A nanobody against a BrnT family toxin

A phenylalanine ends the target chain, its aromatic ring just beyond a helix. It borders a site that also includes two loop-spanning stretches of strand, several tryptophans and a scattering of acidic side chains. The target is a BrnT family toxin from Alphaproteobacteria, possibly one domain of it, and the binder is a 122-residue nanobody.

Target sequence: MAEWDREKNRSNQAKHGVAFEDFERFNWEFAACFDIQCVDGEEREVWIGPIDDTLHVAVLTMRDDIERLISLRRATSREVELWRREF

Starting binder: QVQLVESGGGVVQAGGSLRLSCAASGSIRRINEMAWYRQAPGNVRRLVAAIKKIGNSANYEDSVRGRFTISRDNAENTVSLQMNSLKPEDTAIYYCNVETRTLLSGREDDSWGQGTQVTVSS

Modelled complex:
């Protein structure tokens, strides 16, 4: 569903230890939108949701009607707390 | 933006039933809550029933509890209101509403349907 840049996937793995391929298992049923950011006219959605048993934070944008994954990382304990208040 | 299309309104005798339906399209992934409101002549628009995406928990105005049932179909992105044991005081324009929400920024947006008339005759 979402697409990504190969170089961005490599840099994300270096920074966060998470491969973008893991996002294919992101469970939207238990996901919530944390924030919507607009940077230089580009809207970015920040989502929290489980991949397997671990909550992750994903940053997505829409380009030319294609959803693109920009960042993926494990949620912090504070972010897990916020998620639990909704679930 | 979320677009809403309502259907199912009409005229029915007291004691009868109607089922309202509302289909959502557009930016539906961020929908947090779907609801039905109603507005009788000379009154403000008031909540009838709401259902949260998360947990599918439903909430009802006291006067409709036990008679109305709100339900949601995620595959078709629709919300329905089954209205049983209708009374003349249920006569109103019924409006579909969706709320989108973010957890951190508290950013909330509402979208509204154009309304569907329900008339309950004695």
């Amino acid at each position: 569903m979402a697409e990504w840049d190969r170089e961005k996937n490599r840099s994300n793995q270096a920074k966060h230890g998470v491969a973008f391929e893991d996002f294919e298992r992101f469970n939207w049923e238990f996901a919530a939108c944390f924030d919507i950011q607009c940077v230089d006219g580009e809207e970015r959605e920040v989502w929290i949701g489980p991949i397997d048993d671990t909550l992750h934070v994903a940053v997505l944008t829409m380009r030319d009607d294609i959803e693109r994954l920009i960042s993926l990382r494990r949620a912090t304990s504070r972010e897990v707390e916020l998620w639990r208040r909704e679930f | 933006q979320v677009q809403l299309v309502e259907s199912g309104g009409g005229v029915v005798q007291a004691g009868g039933s109607l089922r309202l339906s509302c289909a959502a399209s557009g930016s539906i992934r961020r929908i947090n809550e779907m609801a039905w409101y109603r507005q009788a002549p000379g009154n403000v628009r008031r909540l009838v029933a709401a259902i949260k995406k998360i947990g599918n928990s439903a909430n009802y105005e006291d006067s409709v509890r036990g008679r109305f049932t709100i339900s949601r179909d995620n595959a078709e992105n629709t919300v329905s209101l089954q209205m049983n044991s209708l009374k003349p005081e249920d006569t109103a324009i019924y409006y579909c509403n969706v709320e989108t929400r973010t957890l951190l920024s508290g950013r909330e947006d509402d979208s509204w349907g154009q309304g569907t008339q329900v008339t309950v005759s004695s």

Numbering runs sequentially along each chain and follows no antibody scheme. Every structure here, and every judgement that binding rises, falls or holds, comes from computation rather than measurement. Each variant is built on and compared with the incumbent, the best design so far, and edits always refer to the binder.

Problem. What happens to binding of the target when the binder carries R29→L in CDR1?

Solution. Binding probably deteriorates sharply. The arginine lies against target W28 and W47 and forms a salt bridge with target E67. Leucine is shorter and uncharged, so it cannot make that bridge. The variant yields no reliable pose, leaving its contacts unknown, and R29 stays.

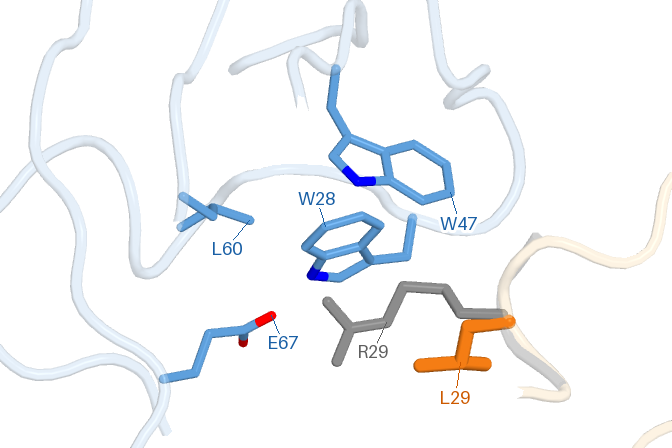
R29→L laid onto the earlier pose near target W28, W47 and E67, with the old side chain gray, the new one orange and target residues blue. Each close-up shows one of several predicted models, with close polar atoms joined by dashes; the text follows the consensus of the predictions, so the two can differ.

Problem. What happens to affinity when R101→W is introduced into CDR3?

Solution. Predicted affinity holds steady. The salt bridge with target E86 gives way to tryptophan resting against the same residue. Elsewhere, binder S27 gains a hydrogen bond to target E45, while binder I54 loses contact with target F87. These exchanges may cancel, and the incumbent stands.

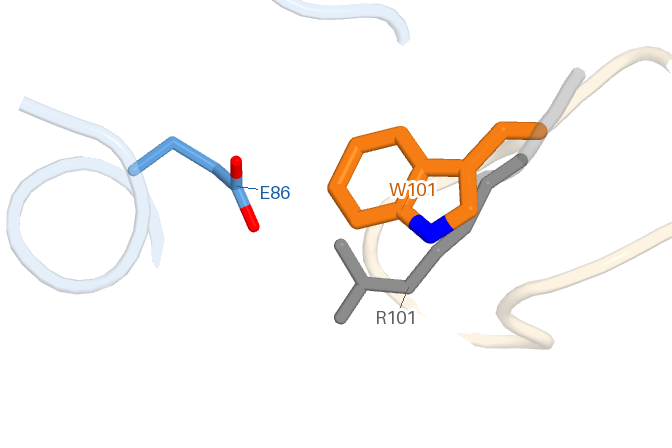
R101→W beside target E86.

Problem. If T102→V were adopted in CDR3, would it be worth keeping?

Solution. Yes, predicted binding improves. Threonine touches target D35 and I36, and valine keeps both and adds C33. Replacing a hydroxyl with a methyl preserves the branched shape and probably suits the nonpolar side chains on this strand. The variant becomes the incumbent.

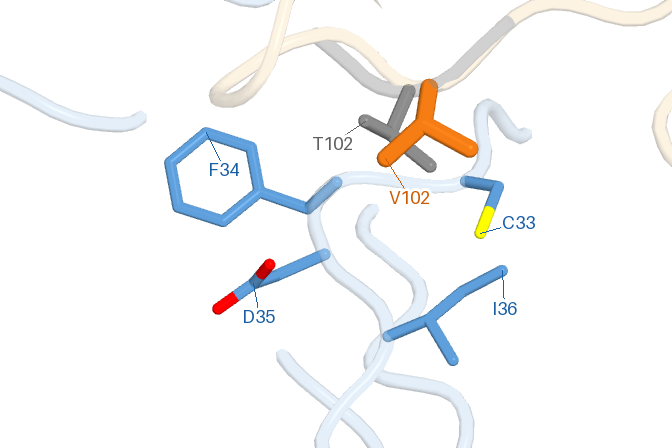
T102→V beside target C33, F34, D35 and I36.

Problem. How does binding respond when the binder carries R30→I in CDR1?

Solution. It probably deteriorates. Arginine lies across target C33, I36 and W47 and pairs with target E45. Isoleucine retains only C33 and W47, and binder L104 also loses contact with target D35. The position seems to need reach and charge as well as nonpolar surface, so R30 stays.

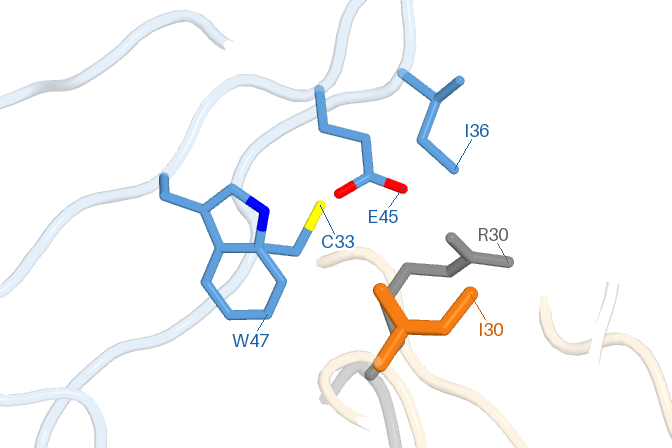
R30→I among target C33, I36, E45 and W47.

Problem. What happens to affinity when R101→S is introduced?

Solution. Predicted affinity falls. Serine gives up the salt bridge with target E86 and only grazes target C33. Since uncharged tryptophan is tolerated here, the likely requirement is a side chain large enough to reach E86. R101 stays.

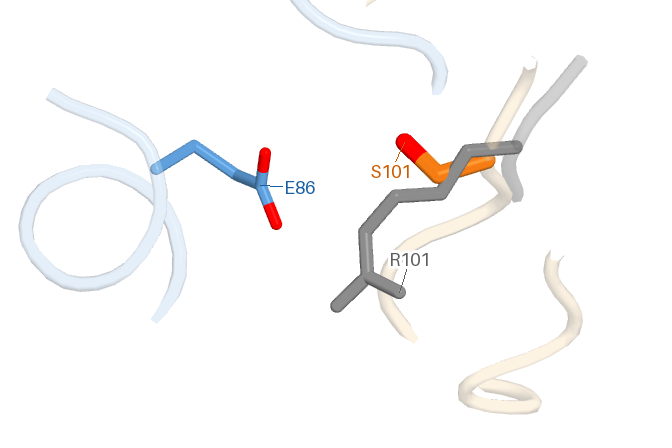
R101→S near target E86.

Problem. Would V102→N be worth keeping?

Solution. No, predicted binding declines. Asparagine still meets target C33 and D35 but loses I36. Its polar amide seems a poor partner for that hydrocarbon side chain, which agrees with valine outperforming threonine. V102 stays.

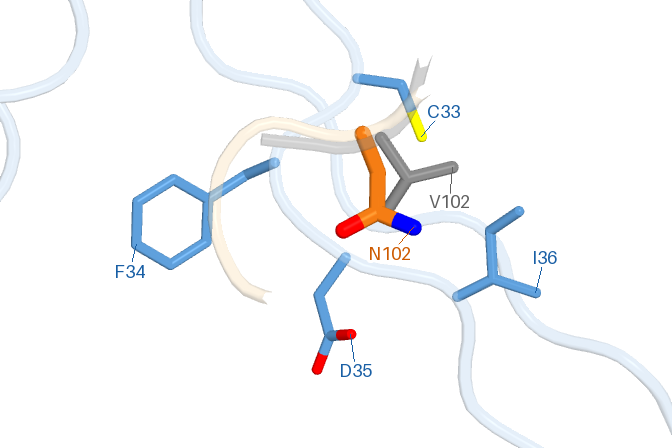
V102→N beside target C33, F34, D35 and I36.

Problem. What happens to binding when the binder carries E99→R in CDR3?

Solution. Binding probably improves. Neither residue makes a lasting contact with the target, although binder I54 now reaches target F30. The contacts leave the gain largely unexplained. The charge reversal might suit this acidic site from a distance, or alter how the loops sit. R99 joins V102 in the incumbent.

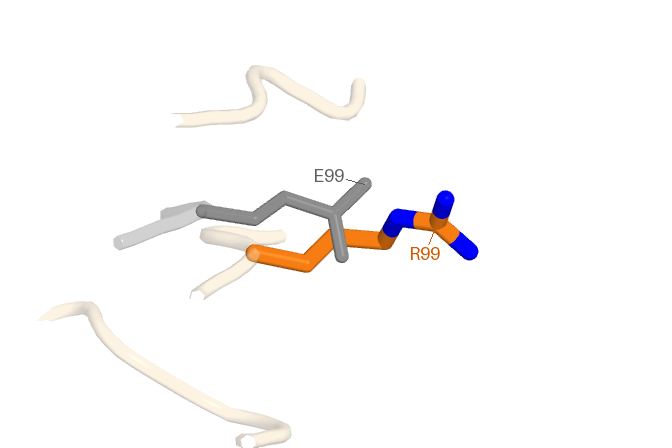
E99→R, with no target residue close enough to be drawn.

Problem. What happens to affinity when G55→E/L104→F is introduced, in CDR2 and CDR3 respectively?

Solution. Predicted affinity falls steeply. Glycine brushes target F30 and F87, whereas glutamate finds no steady partner. Phenylalanine keeps leucine's contacts with target F34 and D35, including a backbone hydrogen bond to F34, but neighboring binder L103 loses its own backbone bond to F34. Added negative charge or disturbed strand pairing could be responsible. The edits cannot be separated, and neither is kept.

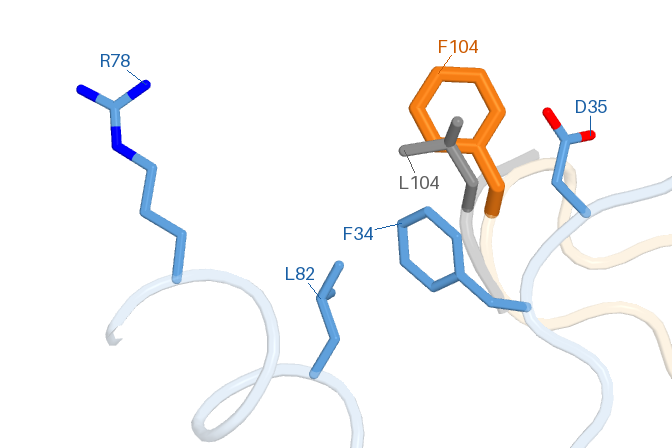
L104→F near target F34, D35, R78 and L82.

Problem. Would K53→Y/L104→I, again spanning CDR2 and CDR3, be worth adopting?

Solution. No, predicted binding declines greatly. Lysine lightly touches target W28, E29 and A31, while tyrosine holds none of them. Isoleucine remains against target F34 and keeps the backbone bond but loses D35, and binder I54 leaves target F30. Both loops give up contact, so either edit may be costly. The incumbent stands.

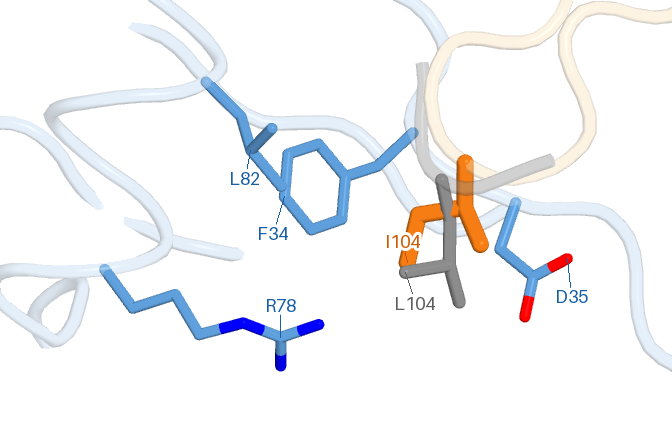
L104→I near target F34, D35, R78 and L82.

Problem. What happens to binding when the binder carries R29→H?

Solution. Binding probably deteriorates sharply. In the incumbent, R29 forms salt bridges with both E45 and E67 of the target. Histidine still lies against target W28 and W47 but makes neither bridge, and binder R30 loses target I36. Taken with the leucine result, this suggests that covering the tryptophans is insufficient without a long, positive side chain. R29 stays.

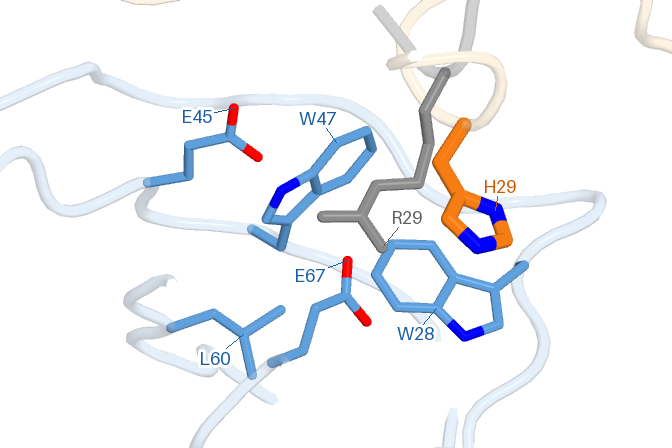
R29→H among target W28, E45, W47 and E67.

Problem. What happens to affinity when R30→S/L103→I is introduced, in CDR1 and CDR3?

Solution. Predicted affinity falls a long way. Serine loses all of arginine's contacts, including the bridge to target E45. Isoleucine touches target A32, F34 and E86 as leucine does, but of the backbone bonds to target C33 and F34, only the first survives. Binder R101 gains some packing against target E86. The losses at 30 echo the earlier isoleucine variant, though each edit's share is unknown. Neither is kept.

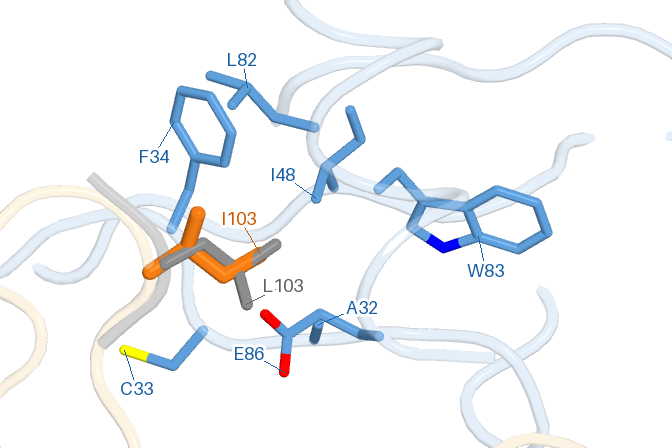
L103→I near target A32, C33, F34 and E86.

Problem. If G55→S/N56→R were adopted in CDR2, would it be worth keeping?

Solution. Yes, predicted binding improves greatly. Where glycine only brushes target F30 and F87, serine makes a backbone-to-backbone hydrogen bond with F87. Arginine grazes target F30, while asparagine has no steady contact. Binder K53 also gains hydrogen bonds to the backbone of target W28 and A31, and binder I54 reaches target W83. The whole loop appears better seated, though neither edit can be credited alone. Both enter the incumbent.

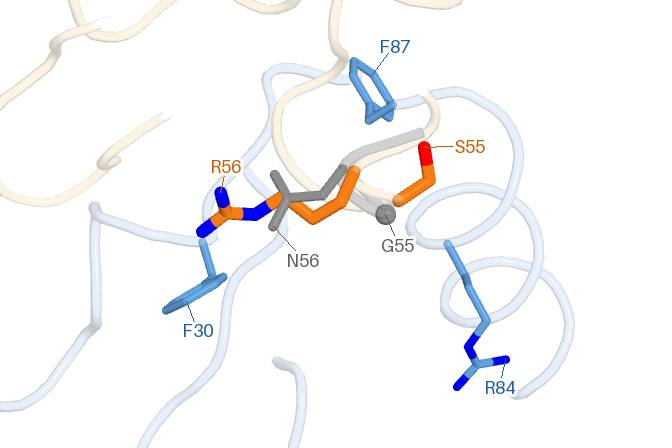
G55→S/N56→R near target F30, R84 and F87, with the old binder laid onto the new pose.

Problem. How does binding respond when the binder carries I54→R in CDR2?

Solution. It probably deteriorates sharply. Isoleucine nestles among target F30, W83 and F87 and shares a backbone bond with F87. Arginine bonds to the backbone of target A31 but retains only the side-chain contact with F87. Binder K53 loses both its hydrogen bonds, and binder framework residue N74 leaves target E29. This aromatic cluster apparently favors a compact hydrophobic residue, and I54 stays.

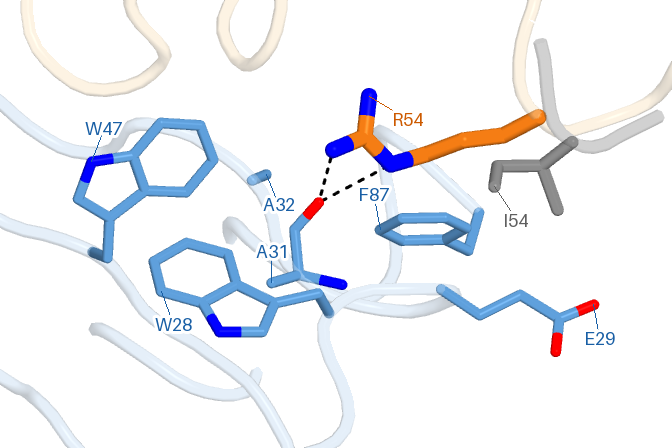
I54→R near target W28, A31 and F87, with the old binder laid onto the new pose.

Problem. What happens to affinity when S55→R is introduced?

Solution. Predicted affinity falls steeply. Arginine lies against target F87 and bonds to its backbone, but serine's backbone-to-backbone bond is gone. Binder R101 gains packing against target E86, while binder N74 loses target E29. The contacts hardly explain so large a drop. A small residue may fit best here, which would also agree with the glutamate variant. S55 stays.

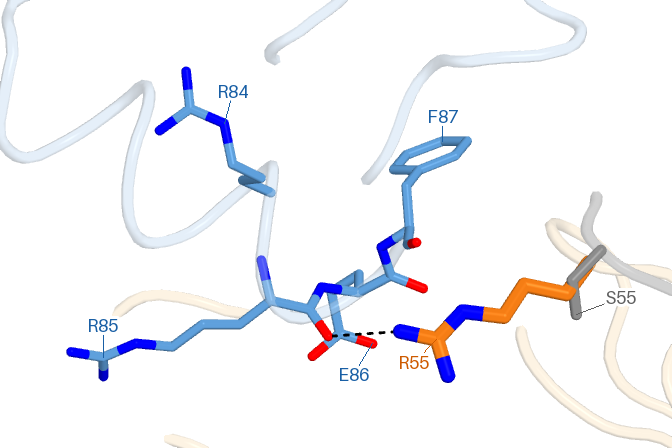
S55→R near target R84, R85, E86 and F87, with the old binder laid onto the new pose.

Problem. Would S105→E/R107→F in CDR3 be worth adopting?

Solution. No, predicted binding declines greatly. Serine lightly touches target D35, and glutamate puts a like charge beside it. Phenylalanine loses arginine's faint contact with target I36. Binder L103 loses its backbone bond to target F34, although binder R101 gains packing against target E86. Repulsion is a plausible cause, but the pairing leaves that unproven. Neither edit is kept.

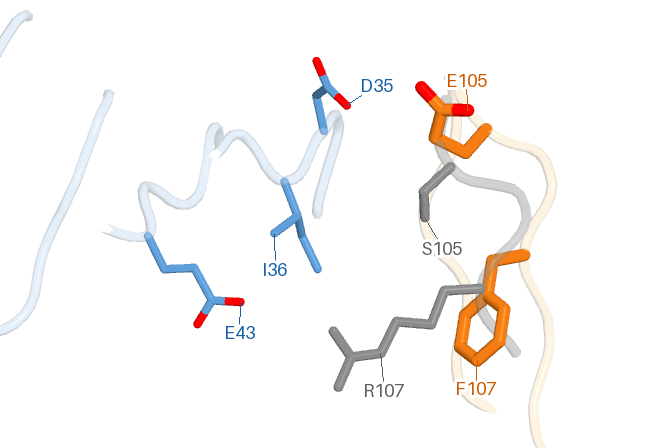
S105→E/R107→F near target D35, I36 and E43.

Problem. What happens to binding when the binder carries R30→Y/I54→T?

Solution. Binding probably deteriorates sharply. Tyrosine keeps target I36 and W47 and adds C33, but replaces the salt bridge to target E45 with a hydrogen bond. Threonine touches target E86 and F87 and bonds to the E86 backbone, while losing F30, W83 and the backbone bond to F87. Binder N74 leaves target E29, and binder L103 loses its backbone bond to target F34. Both the lost charge and the lost hydrophobic contact may matter. The incumbent stands.

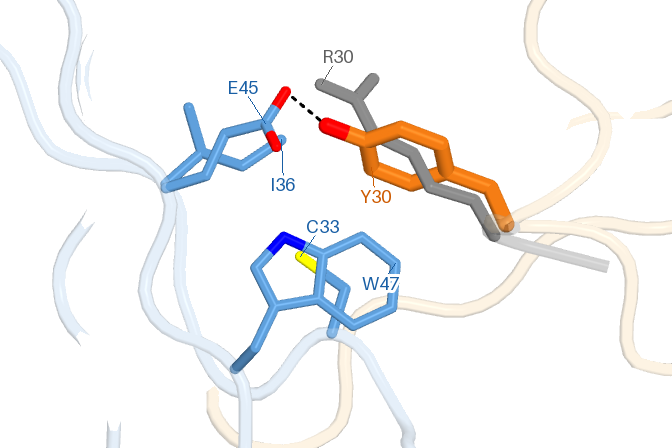
R30→Y among target C33, I36, E45 and W47.

The best design overall carries G55→S/N56→R/E99→R/T102→V. It is predicted to bind far better than the starting binder, and its interface is modelled with confidence.

Final binder: QVQLVESGGGVVQAGGSLRLSCAASGSIRRINEMAWYRQAPGNVRRLVAAIKKISRSANYEDSVRGRFTISRDNAENTVSLQMNSLKPEDTAIYYCNVRTRVLLSGREDDSWGQGTQVTVSS

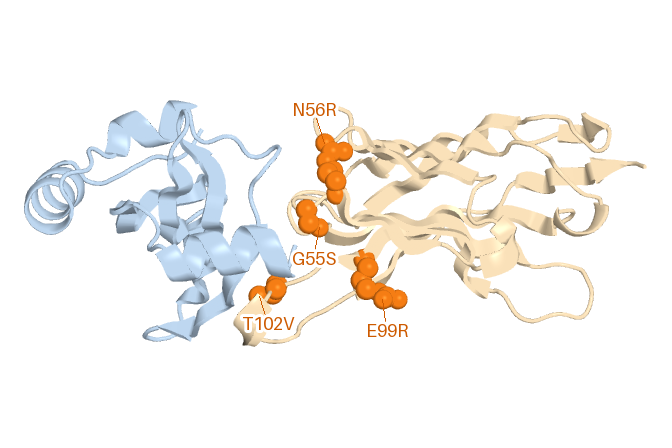
The final complex, with the target pale blue, the binder pale orange and the side chains that differ from the start as orange spheres.

The predictions favor a binder with arginines at 29 and 30, long enough to cross the target's W47 region and pair with E67 and E45. In CDR2, they favor hydrophobic I54 among target F30, W83 and F87, with K53 bonding to the target backbone and small S55, accompanied by R56, holding F87. In CDR3, they favor a large side chain at 101 that reaches target E86, nonpolar valine at 102, and leucines at 103 and 104 whose backbones pair with target C33 and F34. Arginine is also preferred to glutamate at 99, despite having no steady contact.

The predictions argue against removing either CDR1 charge, shrinking 101, making 102 polar, or placing arginine at 54 or 55. Glutamate at 55 or 105 and replacement of either leucine also look unpromising, though that evidence comes only from paired edits.